# Nanobody mutations against Rpo11

The target is archaeal DNA-directed RNA polymerase subunit Rpo11.

Target sequence: MKLEFLKDEKNHLEAIMHGEDHSFPNALREKLSAAKGVEFVAVTREHPTAADPKLVLKTKGKDARAVLADAIKELQKDARTFASSMKRHV

Starting nanobody, with both chains numbered sequentially: QVQLVESGGGLVQTGDSLRLSCAASGRSISAYVTGWFRQAPGKERELVAAINRDGDFTYYADFAKGRFTISRDNAKNMLYLRMSSLKPEDTAVYYCAASKRKGITTDEDDWDYWGQGTQVTVSS

Predicted complex (target, then binder):
């Protein structure tokens, strides 16, 4: 995944998520919608098959980049936890 | 858990104003992010406006900015949508909705509780 920031302000991010499938942008939106300090989050696409998804994130009282970074770390941890339990399967 | 009931829809003319009401019961409306969605025939539901739990942040879709106002009365447990300068393209079923999420989100799948909807029809 590669992020292209269209807007990168303390409380307002807008970024294109390059090289992602459908599931990661949706999982990220879901994580962010539950996070402290988030006022607004959306994942949009200008074109269903031709455009990479765009994240819009607005925060209050927390740095938007920090909130985004924490959400990504949580998703990575969840993925590693799932992979570990699959490896222990008999 | 929270029950939501919309009212105030109807048939109006282009340029008219209309106020939609949503009565909440079972829980305080201030426990939720709350908002209004609409669905025109053959289209997906889209967020019109929303207000956060604290009531100090509101969101409006681009088509609603300058024409629609969301408000909330915690004492009456009511959510409102005042719509002015109505156009035929505003014709839709309007839904009151509530979310357990902390932030406003435009994806209907993130909203937990829904009213039955109220029809708004704007004639030429």
């Amino acid at each position: 995944m590669k992020l292209e920031f269209l807007k990168d302000e303390k409380n307002h991010l807008e970024a294109i998520m390059h090289g992602e499938d459908h599931s990661f942008p949706n999982a990220l939106r879901e994580k962010l919608s539950a996070a402290k300090g988030v006022e607004f989050v959306a994942v949009t696409r200008e074109h269903p098959t031709a455009a990479d998804p765009k994240l819009v994130l607005k925060t209050k009282g927390k740095d938007a980049r920090a909130v985004l970074a924490d959400a990504i770390k949580e998703l990575q941890k969840d993925a590693r936890t799932f992979a570990s339990s699959m490896k222990r399967h008999v | 858990q929270v029950q939501l009931v919309e009212s105030g829809g109807g048939l109006v003319q282009t340029g008219d104003s209309l106020r939609l009401s949503c009565a909440a019961s079972g829980r305080s409306i201030s426990a939720y992010v709350t908002g209004w969605f609409r669905q025109a025939p053959g289209k997906e539901r889209e967020l019109v406006a929303a207000i956060n739990r604290d009531g100090d942040f509101t969101y409006y879709a681009d088509f609603a900015k300058g024409r629609f106002t969301i408000s909330r009365d915690n004492a009456k447990n009511m959510l409102y949508l005042r719509m002015s300068s109505l156009k035929p393209e505003d014709t839709a079923v309007y839904y009151c909705a509530a979310s357990k999420r902390k932030g406003i989100t435009t994806d209907e799948d993130d909203w937990d509780y829904w009213g039955q909807g109220t029809q708004v029809t704007v004639s030429s």

All structures and binding effects here are predicted by computer, not measured in a laboratory.

## Tyr59Gly + Thr105Ile

The binder's Tyr59, in CDR2, rests on target Phe40, while Thr105, in CDR3, grazes target Arg29, Ser33 and Val41. What does Tyr59Gly + Thr105Ile do?

Prediction: Binding is expected to be far weaker, with no reliable pose. Losing the ring or crowding position 105 could be responsible.

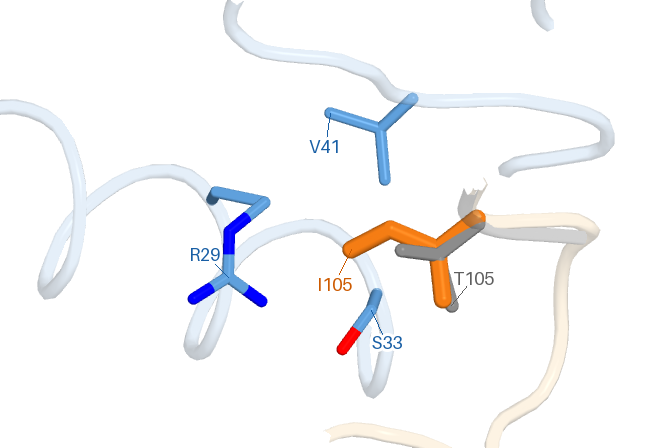
Thr105Ile overlaid on the earlier pose (old side chain gray, new orange), with target Arg29, Ser33 and Val41 in blue. Dashes in these pictures mark polar contacts in a single prediction; the text counts only contacts that most of the models share.

## Phe57Trp + Arg101Ile + Ile104Val + Thr105Phe

Binder Phe57 and Ile104 both contact target Glu39 and Phe40, and Arg101 salt-bridges target Glu30. What if they change along with Thr105?

Prediction: A large predicted loss follows. No dependable complex emerges to show which mutation matters.

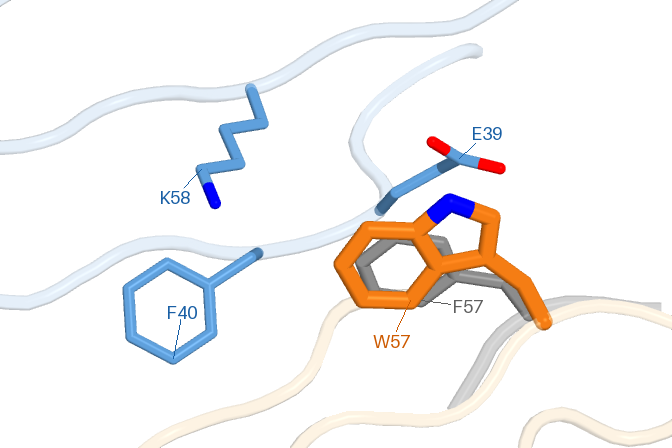
Phe57Trp overlaid on the earlier pose, near target Glu39, Phe40 and Lys58.

## Thr34Val

Binder Thr34, in CDR1, has no lasting target contact. Does Thr34Val matter?

Prediction: Computed binding is about unchanged. Valine makes no lasting contact either and is not kept.

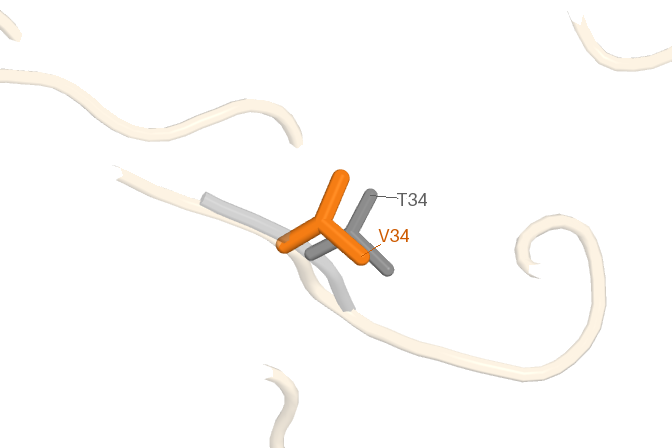
Thr34Val, with no target residue close enough to draw.

## Thr106Val

Binder Thr106, in CDR3, lies against target Phe40 and Ala42. How does Thr106Val fare?

Prediction: It is inferior by the score, and its placement is uncertain. Valine is similar in shape, so the hydroxyl may matter in this loop.

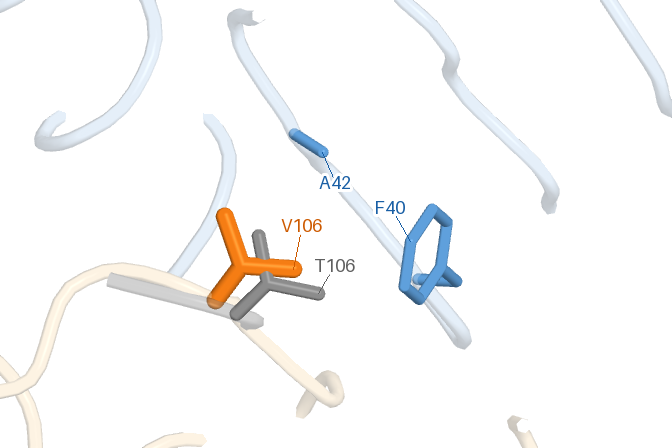
Thr106Val beside target Phe40 and Ala42.

## Asp56Phe

Binder Asp56, in CDR2, salt-bridges target Lys60 but sits near the target's like-charged Glu39. What does Asp56Phe do?

Prediction: The variant is level by the score and is not kept. Phenylalanine only brushes Lys60, so lost attraction and relieved repulsion may cancel.

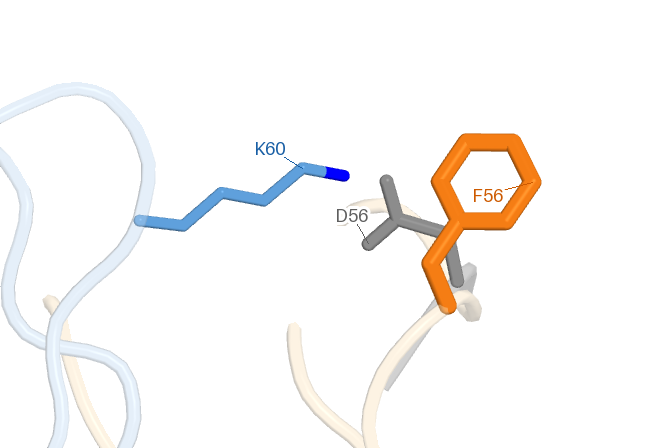
Asp56Phe beside target Lys60.

## Thr105Leu + Asp110Thr

Binder Thr105 skims the target, while Asp110 pairs with target Arg29 near target Glu30. What follows Thr105Leu + Asp110Thr?

Prediction: The variant is predicted to bind more weakly and has no clear pose. Added bulk or the missing salt bridge may explain this.

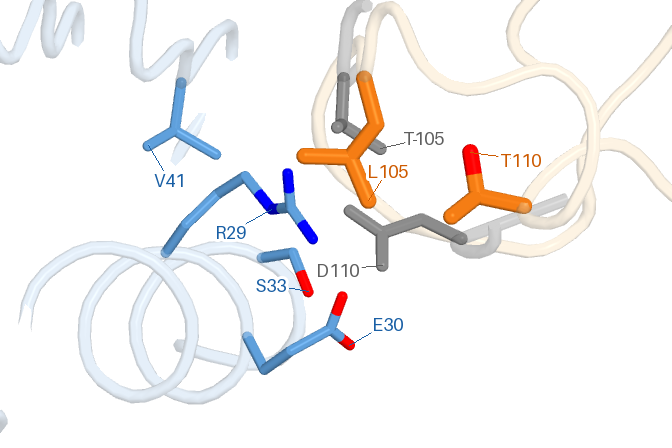
Thr105Leu + Asp110Thr with target Arg29, Glu30, Ser33 and Val41.

## Asp56Trp

What if tryptophan replaces binder Asp56, the partner of target Lys60?

Prediction: The predicted loss is large, and the pose is unresolved. Phenylalanine removed the same charge harmlessly, which suggests the larger ring is the problem.

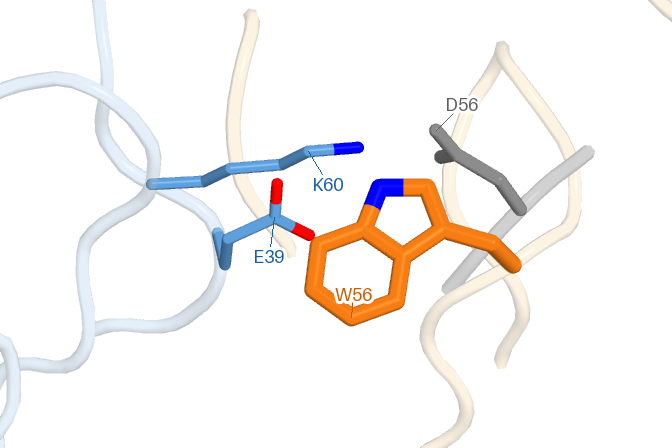
Asp56Trp near target Glu39 and Lys60.

## Phe57Trp + Thr105Ser + Thr106Pro + Asp107Leu

Binder Phe57 and Thr106 touch target Phe40, Thr105 grazes target Arg29, and Asp107 salt-bridges that arginine. What comes of replacing all four?

Prediction: This is expected to be a much weaker binder, without a trustworthy pose. The lost charge pair is one possible cause.

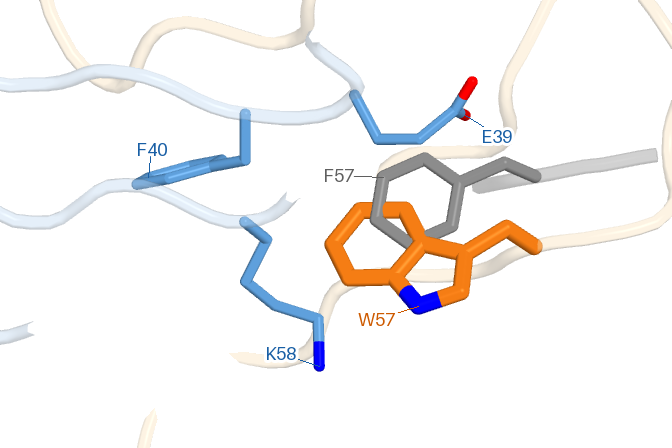
Phe57Trp beside target Glu39, Phe40 and Lys58.

## Lys102Glu

Binder Lys102, in CDR3, shares a backbone hydrogen bond with target Ser33 and leans on target Ala34 and Lys36. What does reversing its charge do?

Prediction: Lys102Glu is predicted to stabilize the complex and becomes the running best. Glutamate keeps those contacts, reaches target Ala35 and salt-bridges Lys36, probably turning repulsion into attraction.

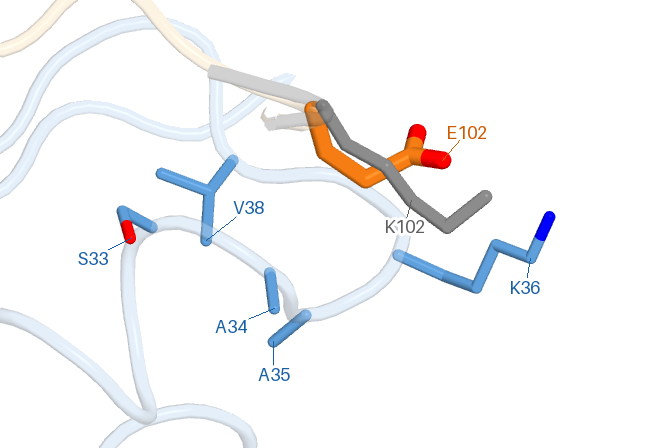
Lys102Glu with target Ser33, Ala34, Ala35 and Lys36.

## Asp56Asn + Phe57Asn + Thr106Lys + Asp110Glu

Binder Asp56 and Asp110 pair with target Lys60 and Arg29, while Phe57 and Thr106 meet target Phe40. How do these polar replacements fare?

Prediction: They are far inferior by the score, with no settled pose. Asparagine and lysine may be poor neighbors for the target's ring.

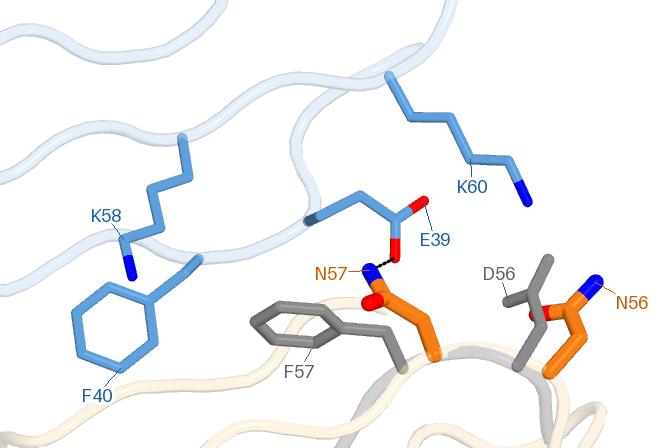
Asp56Asn + Phe57Asn near target Glu39, Phe40, Lys58 and Lys60.

## Arg101Ile + Glu102Gln + Gly103Pro + Asp110Glu

Binder Arg101, Glu102 and Asp110 salt-bridge target Glu30, Lys36 and Arg29, and Gly103 hydrogen-bonds to the backbone of target Ser33 and Val38. What if all four change?

Prediction: Much weaker binding is predicted, with no reliable placement. Two charges and a backbone hydrogen donor vanish together, so the cause is unclear.

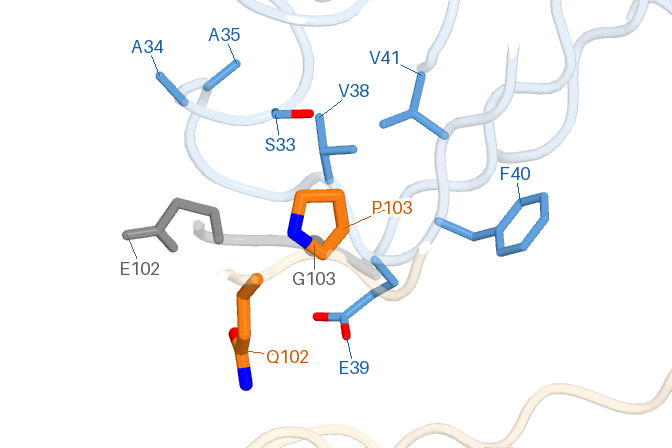
Glu102Gln + Gly103Pro near target Ser33, Ala34, Val38 and Phe40.

## Asn52Asp + Phe57Val + Tyr59Met + Ile104Thr

Binder Asn52, in CDR2, just reaches target Glu39, while Phe57, Tyr59 and Ile104 gather around target Phe40. What does mutating them do?

Prediction: It brings a large predicted loss and an undefined pose. Thinner hydrophobic cover on Phe40 and a new negative charge near Glu39 may both contribute.

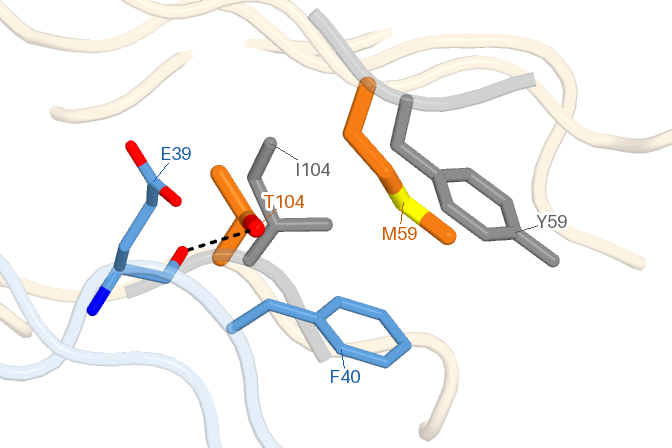
Tyr59Met + Ile104Thr with target Glu39 and Phe40.

## Tyr59Phe + Ile104Phe

Binder Tyr59 and Ile104 touch target Phe40, and Ile104 makes backbone hydrogen bonds with target Glu39 and Val41. What if both become phenylalanine?

Prediction: The pair is predicted to destabilize the complex. Those contacts survive and new ones form, including Phe104 against Glu39, although binder Thr106 leaves target Ala42. The contacts do not clearly explain the loss.

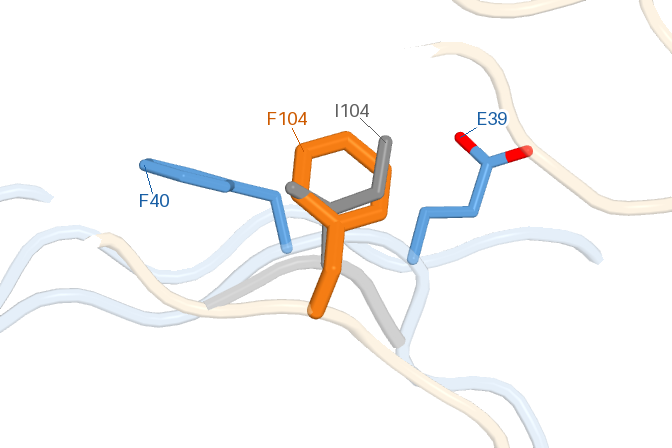
Ile104Phe in the double variant, beside target Glu39 and Phe40.

## Ile104Phe

What happens when only binder Ile104, lying against target Phe40, becomes phenylalanine?

Prediction: It is expected to bind far more weakly than the running best, with no dependable pose. The ring may fit this loop badly, a cost that Tyr59Phe apparently softens.

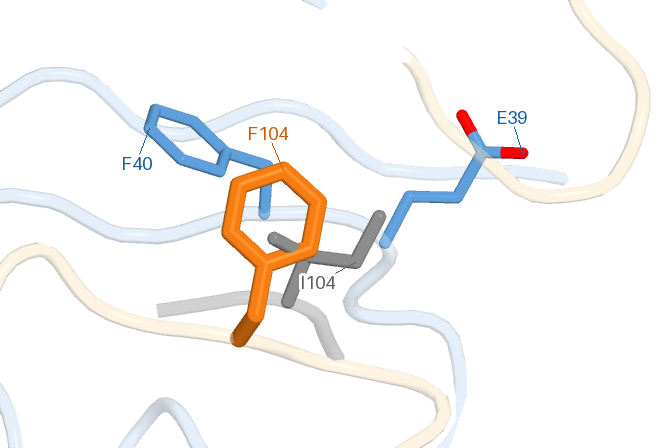
Ile104Phe near target Glu39 and Phe40.

## Val33Ala + Thr34Met + Gly103Pro + Ile104Phe

Binder Val33 and Thr34 have no lasting target contact, whereas Gly103 and Ile104 hydrogen-bond to the target's backbone. How does this combination fare?

Prediction: It is predicted to bind more tightly and becomes the running best. The pose shifts, and Pro103 trades glycine's hydrogen bonds for packing against target Ser33 and Val38 through Val41. Phe104 keeps its backbone bonds and lies on target Glu39 and Phe40. Binder Asn52 hydrogen-bonds to Glu39, and Asp54 replaces Asp56 as the partner of target Lys60.

Proline may shape the loop to accommodate the ring. Both mutations also occur in losing variants, however, and the CDR1 changes could help indirectly despite still lacking contacts.

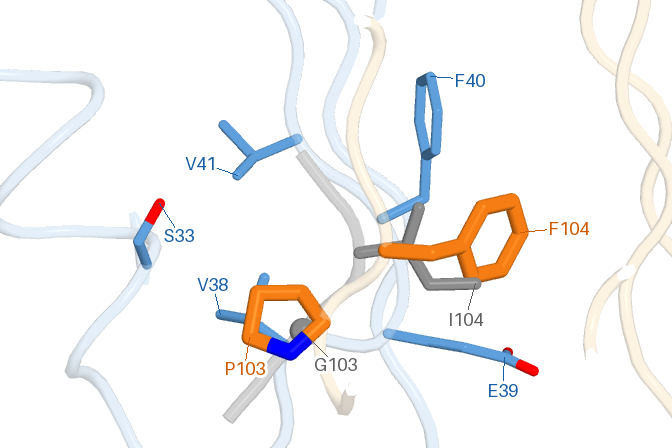
Gly103Pro + Ile104Phe with target Ser33 and Val38 through Val41.

## Tyr59Phe + Thr106Pro

Binder Tyr59 now sits on target Phe40 and Val56, while Thr106 only skims target Phe40, Val41 and Ala42. What does Tyr59Phe + Thr106Pro do?

Prediction: A predicted gain makes this the running best. Phe59 additionally reaches target Thr44, and Pro106 settles onto Phe40 and Ala42. Less polar side chains probably suit these strands in this pose, though neither mutation is tested alone.

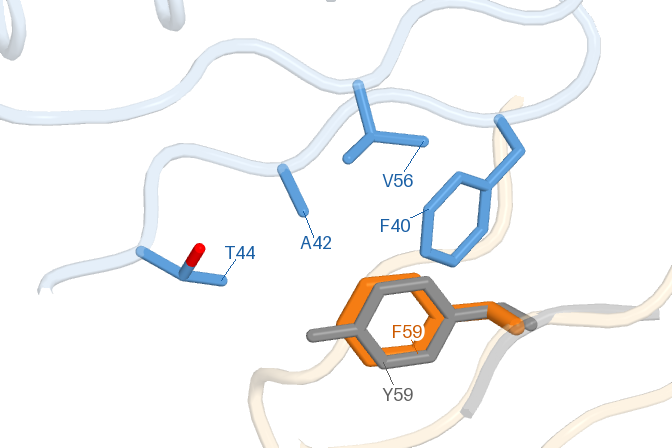
Tyr59Phe with target Phe40, Ala42, Thr44 and Val56.

## Ala33Val + Asp54Ser + Phe59Tyr + Pro103Gly

Binder Ala33 lacks lasting contacts, Asp54 pairs with target Lys60, and Phe59 and Pro103 press on target Phe40. What follows three reversions plus Asp54Ser?

Prediction: The variant is far inferior by the score and cannot be placed reliably. A looser CDR3 or the missing salt bridge could be responsible.

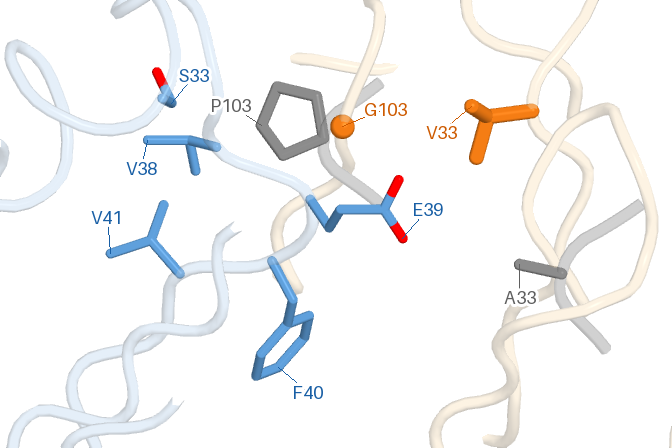
Ala33Val + Pro103Gly with target Ser33 and Val38 through Val41.

## Phe104Ile

Binder Phe104 covers target Glu39 and Phe40 and hydrogen-bonds to the Glu39 backbone. What does restoring isoleucine do?

Prediction: Weaker binding is expected, so Phe104 stays. Isoleucine makes backbone bonds to target Glu39 and Val41 and touches Phe40, but packing on Glu39 disappears, and binder Pro106 leaves Phe40. The ring seems to fill the shifted interface better, although it suits the earlier design poorly.

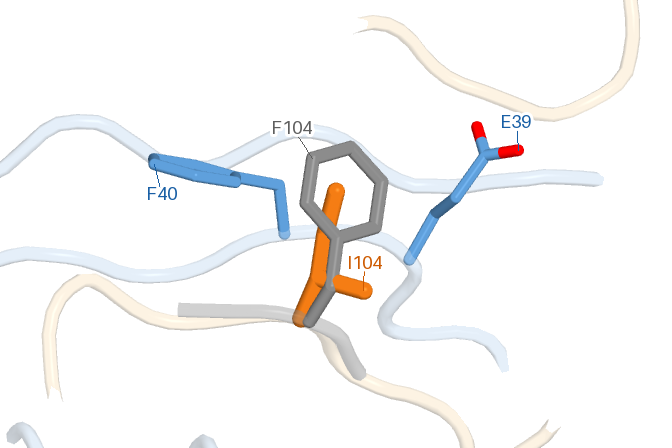
Phe104Ile beside target Glu39 and Phe40.

## What does this target want from a binder?

The overall best design carries Val33Ala + Thr34Met + Tyr59Phe + Lys102Glu + Gly103Pro + Ile104Phe + Thr106Pro. It is predicted to bind far more tightly than the start, with a confidently modelled interface.

Final sequence: QVQLVESGGGLVQTGDSLRLSCAASGRSISAYAMGWFRQAPGKERELVAAINRDGDFTFYADFAKGRFTISRDNAKNMLYLRMSSLKPEDTAVYYCAASKREPFTPDEDDWDYWGQGTQVTVSS

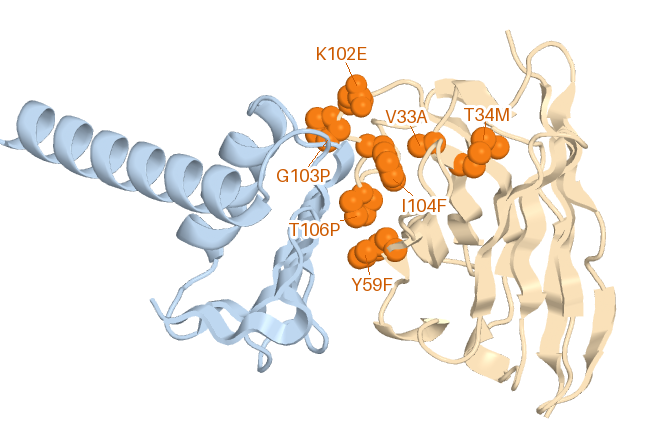
The final complex, target pale blue and binder pale orange, with mutated side chains as orange spheres.

The predictions favor enclosing target Phe40 with nonpolar rings: phenylalanines at binder positions 57, 59 and 104, and prolines at 103 and 106. Context matters, since Phe104 hurts the earlier design but helps the final one.

Around this core, they favor polar partners, with binder Asn52 meeting target Glu39, and binder Asp54 and framework Asp62 pairing with target Lys60 and Lys54. Glutamate at binder position 102 helps in the earlier pose, although its salt bridge is absent from the final interface.

The predictions argue against tryptophan at binder position 56 and, in the starting design, valine at 106. Less certainly, because these mutations come only in combinations, they discourage removing the rings at 57 and 59 or enlarging Thr105.